Designing a small binder for a Nocardia DUF6301 family protein

This site poses a problem of mixed chemistry. Arginines on the target's strands and helices lie among tyrosines, leucines and exposed loop backbone, so a binder must offer charge, hydrogen bonds and nonpolar surface, each in its proper place.

Target: MQADIEGAVRIARIARDFEWTWGQDDIERFRLAAGWTLLRRGDYGNTSLSTDLRVNLNQANAYSNRRYIRGSTGRNESLERLSINITDVARDADDALTAALSKSFDQLAEKLTREFGLPSHTESKPGAEIGWVEYDHVVNVMTGSTYLLLEVVNPRRWRERQEFDDED

Starting binder, 73 residues: MTEEEFYQRAKALLKEFFQRKGISDEVLDEVLKKLEKYKDNPDAILDYIEKEFRKYGIDDDEAFNFFDQIDDQ

Modelled complex:
């Protein structure tokens, strides 16, 4: 299992310093700042990118706003988040992989805490998570079943996610 | 597309996705029952599916493709 911790920190730093508008133009602007390549642009503004990270699936995904509007053919295609694979993506989980991901998570969390200060939130096992909520962006690291993911999230979308998750 | 059509499409795609991933029928049945709670609210359907994908640690590239499919006519 490979983890590109230096690459993840570099991307997070670029995201911190980036002037986010959360319009679709941010995808091209961020891609150029990161030195990434466009892979595919979907019909509804979803975009996949090839990253420079040294991992088996070196892809980033830009999610556009997909809010349903009854009777409308138009969409407000604001950018909602950018998700970046920062480790290898394995097919199956096992205890050795889980331990390696946990170690990589701790290394990245320590480095980002030094760069960004105290996190806004943490979640320990299972599914470790750490993030920094700023006025114009959220940086979040989360644990998948077979990989780690770095996210850069539109603060509006982040609040919507938190509100939905808090409902009983 | 109507709210009912959106719900039926999301349900079919989610069922097909979880079966392809080899997720147990017990988990799938539970998820589909909870999805029905949101059948009249497409935005809540999308939020719920995203929450379940986070819970089960679904590969982001697979999740990304799923959400791309759900809006396809």
């Amino acid at each position: 299992m490979q983890a590109d911790i230096e690459g993840a920190v570099r991307i997070a730093r670029i995201a911190r310093d980036f002037e986010w508008t959360w319009g679709q133009d941010d995808i091209e602007r961020f891609r150029l700042a990161a030195g990434w390549t466009l892979l595919r642009r979907g019909d509804y503004g979803n975009t996949s990118l090839s990253t420079d990270l040294r991992v088996n699936l070196n892809q980033a995904n830009a999610y556009s706003n997909r809010r349903y509007i009854r009777g409308s053919t138009g969409r407000n295609e604001s950018l909602e988040r950018l998700s970046i694979n920062i480790t290898d993506v394995a097919r199956d989980a096992d205890d050795a992989l889980t331990a390696a991901l946990s170690k990589s998570f701790d290394q990245l969390a320590e480095k980002l805490t030094r760069e960004f200060g105290l996190p806004s939130h943490t979640e320990s096992k299972p599914g470790a998570e750490i993030g920094w909520v700023e006025y114009d962006h959220v940086v979040n690291v989360m644990t998948g079943s077979t990989y780690l993911l770095l996210e850069v999230v539109n603060p509006r979308r982040w609040r919507e996610r938190q509100e939905f998750d808090d409902e009983d | 597309m109507t709210e009912e059509e959106f719900y039926q499409r999301a349900k079919a795609l989610l069922k097909e996705f979880f079966q392809r991933k080899g997720i147990s029928d017990e988990v799938l049945d539970e998820v589909l029952k909870k999805l029905e709670k949101y059948k009249d609210n497409p935005d809540a359907i999308l939020d719920y599916i995203e929450k379940e994908f986070r819970k089960y640690g679904i590969d982001d590239d697979e999740a990304f493709n799923f959400f791309d499919q759900i809006d396809d006519q």

All structures and binding outcomes here are computed, and none has been tested by experiment. Each round applies script-chosen edits to the running best, initially the starting binder. Edited positions always belong to the binder.

Round 1. Do R to L at position 54 and D to E at position 68 make this binder stickier to the target?

Prediction: Yes, stickier, and this becomes the running best. In the binder's third helix, R54 paired with target D165 but sat near the like-charged R161. L54 nestles against target M142, G144, Y147 and L149, a largely nonpolar patch that plausibly suits leucine. In the fourth helix, E68 trades a salt bridge with target R40 for hydrogen bonds to N46 and the D43 backbone. The pose also shifts, so neither edit earns sole credit.

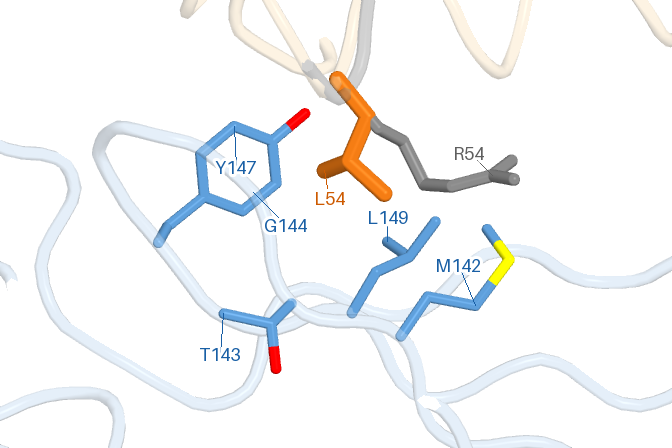
R to L at position 54 near target M142, Y147 and L149, with the old binder overlaid on the new pose, the old side chain gray, the new orange and target residues blue. Dashes in these pictures mark polar contacts in a single prediction; a bond that most other predictions lack is treated as absent in the text.

Round 2. Determine whether binding rises after K to Y at position 55, Y to E at position 56 and A to L at position 63.

Prediction: No, it falls sharply, and the binder finds no reliable placement. K55 had a backbone hydrogen bond to target S145, while Y56 and A63 only grazed the target. These contacts do not explain the loss.

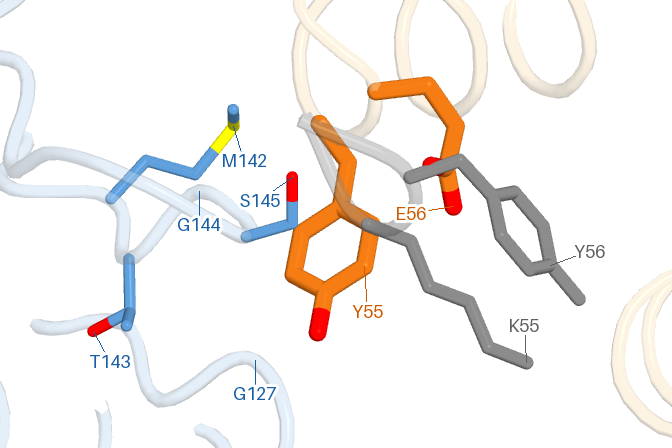
K to Y at position 55 and Y to E at position 56, near target G144 and S145.

Round 3. Rank E to Y at position 50, D to L at position 71 and Q to W at position 73 against the running best: which binds more strongly?

Prediction: The running best, by far. Y50 rests on target R81 and L149 but gives up salt bridges to R81 and R161. L71 loses the bridge to target R67, and W73 finds no lasting partner. Shedding acids beside arginines without enough in return may be the cost.

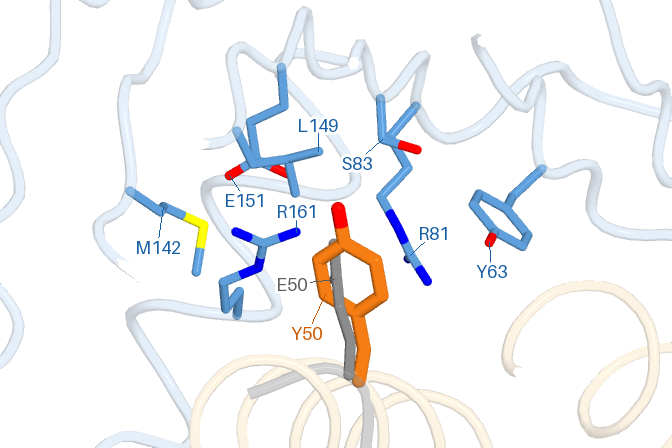
E to Y at position 50, with target R81, L149 and R161.

Round 4. P to L at position 42, D to A at position 59 and D to E at position 61: keep or toss?

Prediction: Toss; binding worsens. L42 loses proline's contact with target I69. In the binder's loop, A59 exchanges target L57 for Y147, while E61 keeps the bridge to target R40 and adds a hydrogen bond to Q59. Binder K51 also loses its bridge to target E129, so the cause is unclear.

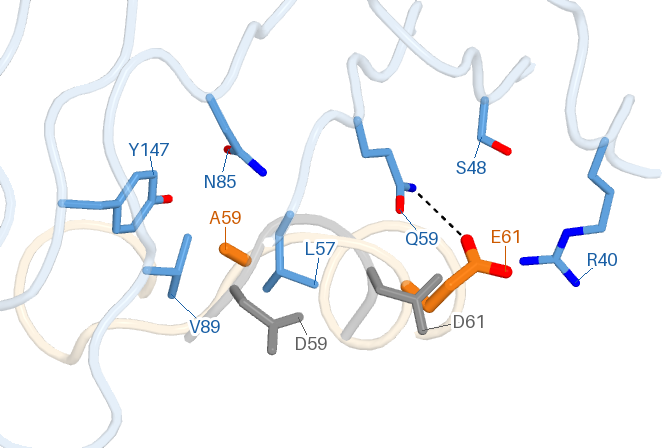
D to A at position 59 and D to E at position 61, with target R40, L57, Q59 and Y147.

Round 5. Do D to N at position 43 and L to H at position 46 do anything to binding?

Prediction: Not really, they are about neutral, and the running best stays. N43 still leans on target R157, losing the salt bridge but also the repulsion from E160. H46 reaches target Y63 and hydrogen-bonds to R81, where leucine contributed little. Gains and losses may cancel.

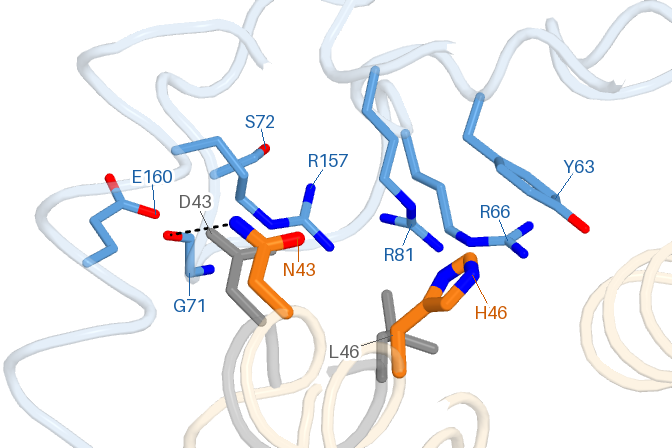
D to N at position 43 and L to H at position 46, with target Y63, R81 and R157.

Round 6. Could D to S at position 43, L to V at position 46 and N to D at position 65 boost affinity?

Prediction: No, they likely reduce it greatly. V46 gains contact with target R66, and D65 turns a hydrogen bond to R40 into a salt bridge. But S43 only brushes target R157, which both aspartate and asparagine lay against, making it a reasonable suspect.

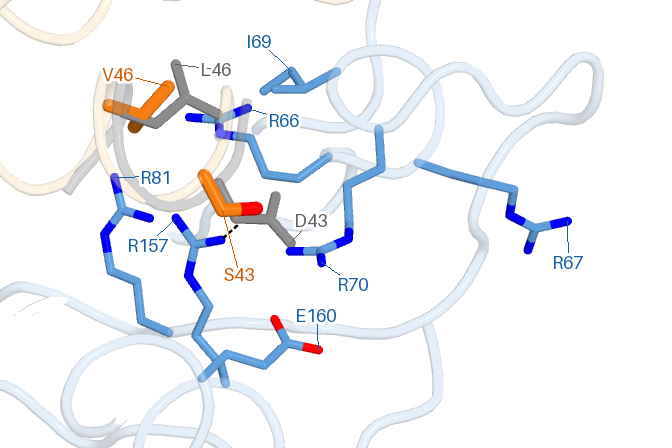
D to S at position 43 and L to V at position 46, with target R66 and R157.

Round 7. Do D to E at position 43, D to S at position 71 and D to A at position 72 make the binder stickier?

Prediction: No, less sticky. E43 leaves target R157 for F164 yet stays near the like-charged E160, suggesting that charge alone is insufficient here. S71 swaps the bridge to target R67 for a hydrogen bond to Y68, and A72 loses the hydrogen bond to target Y44.

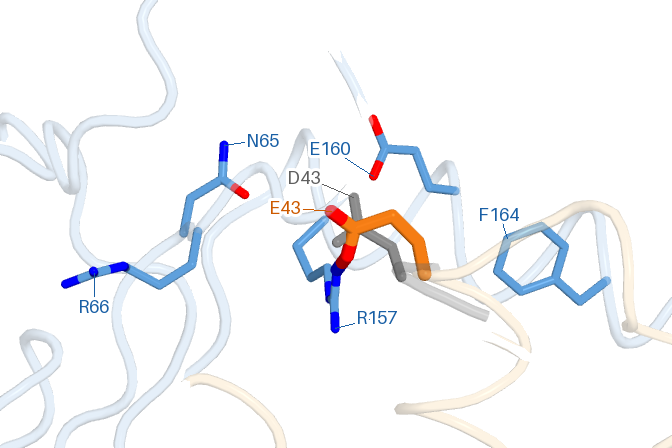
D to E at position 43, with target R157, E160 and F164.

Round 8. Determine whether binding rises after M to R at position 1 and L to F at position 54.

Prediction: No, it drops steeply, with no dependable pose. M1 had a backbone hydrogen bond to target R70. Phenylalanine may be too bulky for leucine's place beside target M142 and Y147, though it is not tested alone.

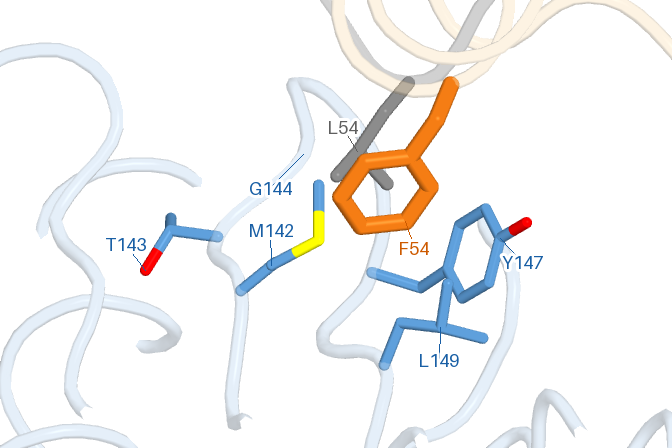
L to F at position 54, with target M142, Y147 and L149.

Round 9. Rank D to E at position 47, L to S at position 54 and Y to M at position 56 against the running best.

Prediction: The running best binds far more strongly, and the variant cannot be placed with confidence. D47 had bridged target R157 and R161, while Y56 hardly participated. Serine is probably too small and polar for leucine's patch, but a longer acid at 47 could also disturb the fit.

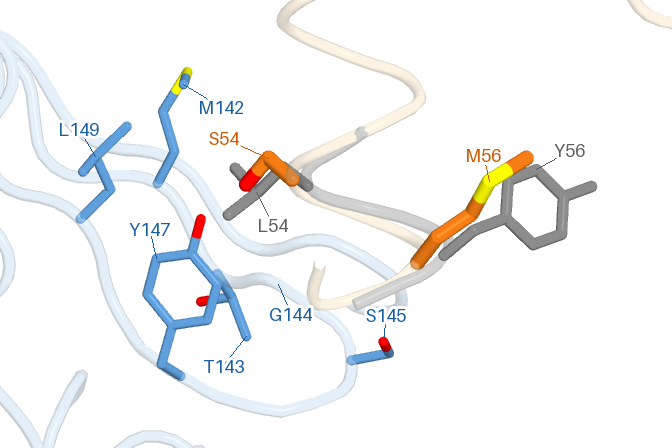
L to S at position 54 and Y to M at position 56, overlaid on the earlier pose near target M142, S145 and Y147.

Round 10. L to A at position 46 and D to L at position 71: keep or toss?

Prediction: Toss; binding worsens greatly. Position 46 makes little contact either way. L71 stays against target Y44 and adds a backbone hydrogen bond there, but parts from R67. Binder I58 also loses its hydrogen bond to target Y147, so the damage may extend beyond the edited sites.

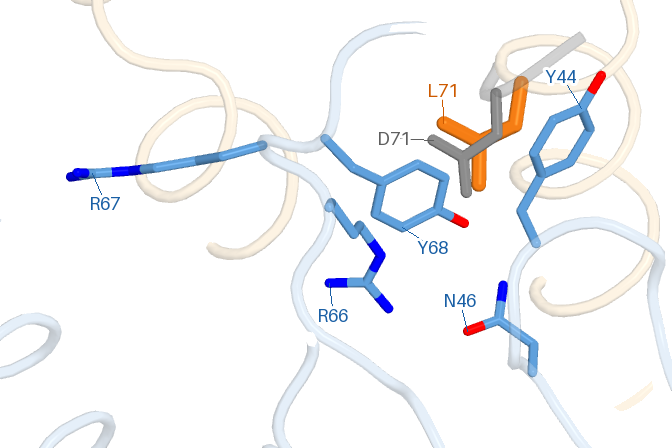
D to L at position 71, with target Y44 and R67.

Round 11. Do G to Y at position 57 and D to N at position 72 do anything to binding?

Prediction: Yes, they weaken it severely, leaving no trustworthy pose. G57 hydrogen-bonded through its backbone to target S145, and D72 bonded to target Y44. Glycine permits tight turns and close approaches, which tyrosine may prevent.

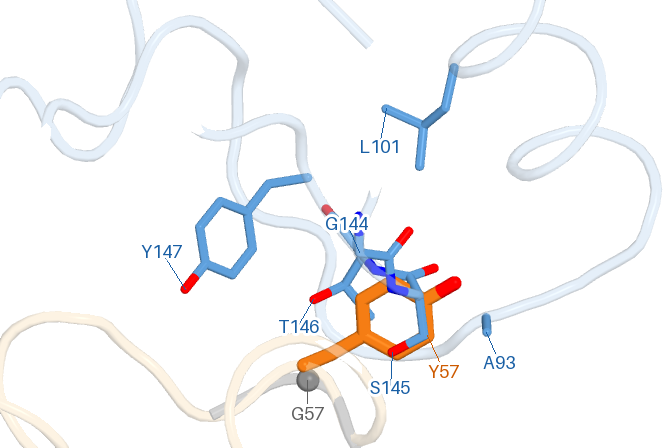
G to Y at position 57, overlaid on the earlier pose near target S145, T146 and Y147.

Round 12. Could E to D at position 50, D to K at position 59, D to E at position 60 and F to V at position 64 boost affinity?

Prediction: No, they likely reduce it drastically, and no convincing complex forms. F64 covered target R40, G42, N46, T47, S48 and N61, a surface valine probably cannot span. The other edits alter acids that met target R81, L57 and Y147, so blame remains uncertain.

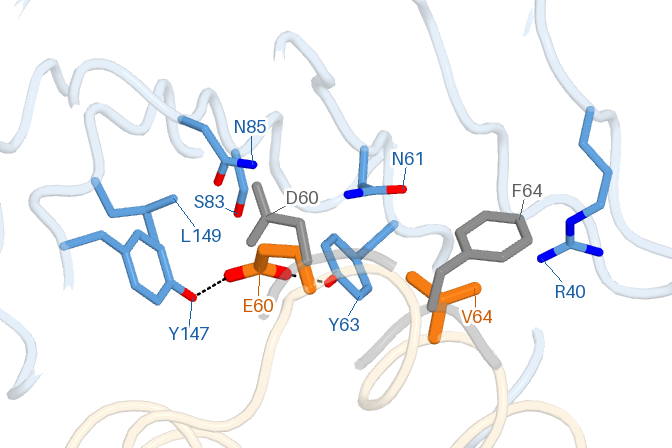
D to E at position 60 and F to V at position 64, with target R40, N61, N85 and Y147.

Round 13. Do E to I at position 3, F to Y at position 67 and D to E at position 72 make the binder stickier?

Prediction: No, about equally sticky, so the running best stands. I3 remains peripheral. Y67 keeps its ring on target Y63 and adds a hydrogen bond to R81, while E72 touches target Y44 without aspartate's hydrogen bond. The trade appears even.

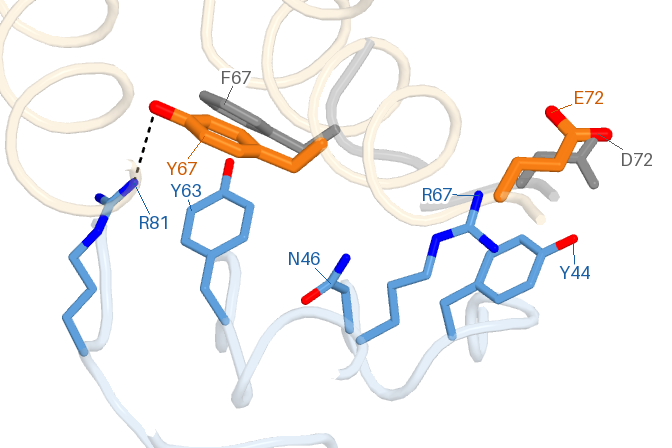
F to Y at position 67 and D to E at position 72, with target Y44, Y63 and R81.

Round 14. Determine whether binding rises after D to A at position 43 and A to I at position 44.

Prediction: No, it falls. I44 meets target F164 as alanine did, but A43 nearly lets go of R157, and binder P42 leaves target I69. Every variant that loosens position 43 from R157 fares worse, although each carries other edits.

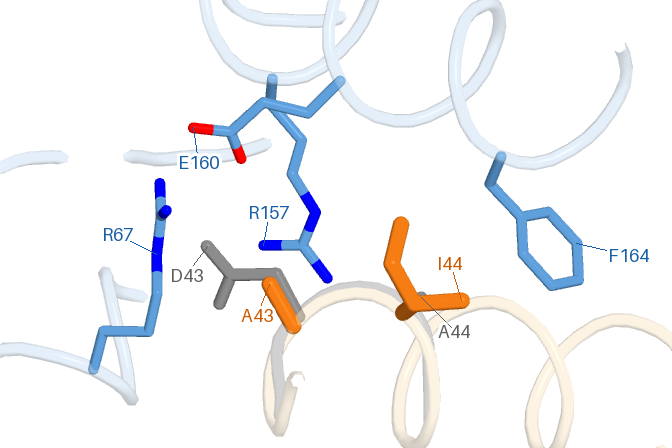
D to A at position 43 and A to I at position 44, with target R157 and F164.

Round 15. Rank A to L at position 44, E to S at position 50, D to L at position 71 and D to K at position 72 against the running best.

Prediction: The variant appears stronger and becomes the running best. L44 reaches target R161 as well as F164. S50 replaces its salt bridges with a hydrogen bond to target R81 and escapes repulsion from E151. L71 lies against target Y44, N65 and R67, and K72 stays on Y44. Binder K37 and Y38 also engage target F164 and D165. L71 appeared in two large losses, so its value probably depends on its companions.

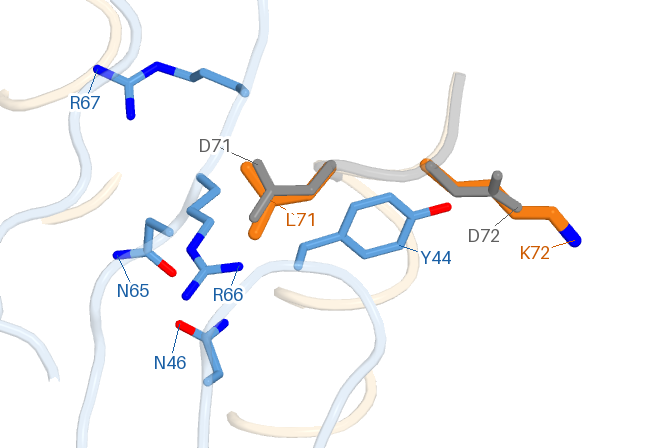
D to L at position 71 and D to K at position 72, with target Y44, N65 and R67.

Round 16. D to L at position 60, D to I at position 61 and A to T at position 63: keep or toss?

Prediction: Keep; binding improves. D60 hydrogen-bonded to target S83. L60 instead spreads across target Q59, N61, S83, I84, N85 and L149, retaining the backbone bond to N61. I61 exchanges the bridge to target R40 for contact with L57, and T63 remains marginal. Covering these uncharged strands with nonpolar side chains plausibly avoids the cost of stripping water from acids.

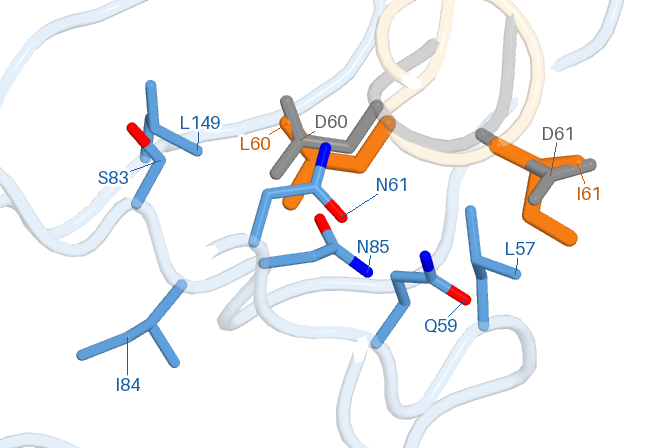
D to L at position 60 and D to I at position 61, with target L57, N61, N85 and L149.

The overall best carries the edits of rounds 1, 15 and 16, and is predicted to bind far better than the start, with a confidently modelled interface.

Final binder: MTEEEFYQRAKALLKEFFQRKGISDEVLDEVLKKLEKYKDNPDLILDYISKEFLKYGIDLIETFNFFEQILKQ

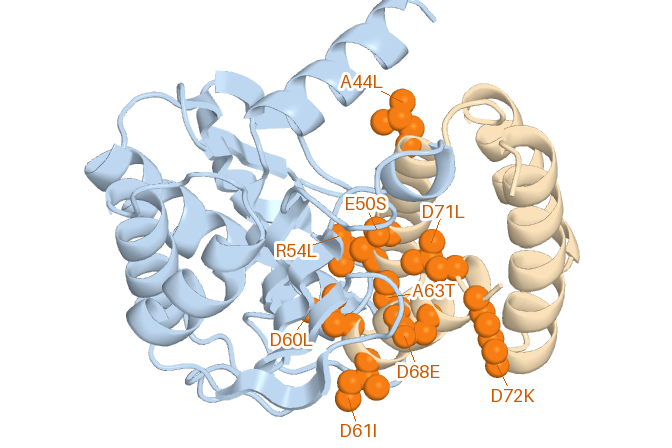
The final complex, target pale blue and binder pale orange, with side chains that differ from the start as orange spheres.

The predictions favor a nonpolar center on the binder: leucine at 54 against target M142, Y147 and L149, leucine at 60 and isoleucine at 61 on the neighboring strands and L57, and phenylalanine at 64 across N46, T47 and N61. Around it, they favor leucine at 44 on target F164, an aromatic ring at 67 on Y63 and, in the final context, leucine at 71 on Y44.

Polar groups serve specific partners: aspartate at 43 and 47 for target R157 and R161, serine at 50 for R81, glutamate at 68 for R40, and the backbone around G57 for S145 and Y147. Since edits always came in groups, the warnings are inferences, but the predictions discourage pulling 43 away from target R157, putting a bulky ring or small polar group at 54, enlarging G57 and shrinking F64.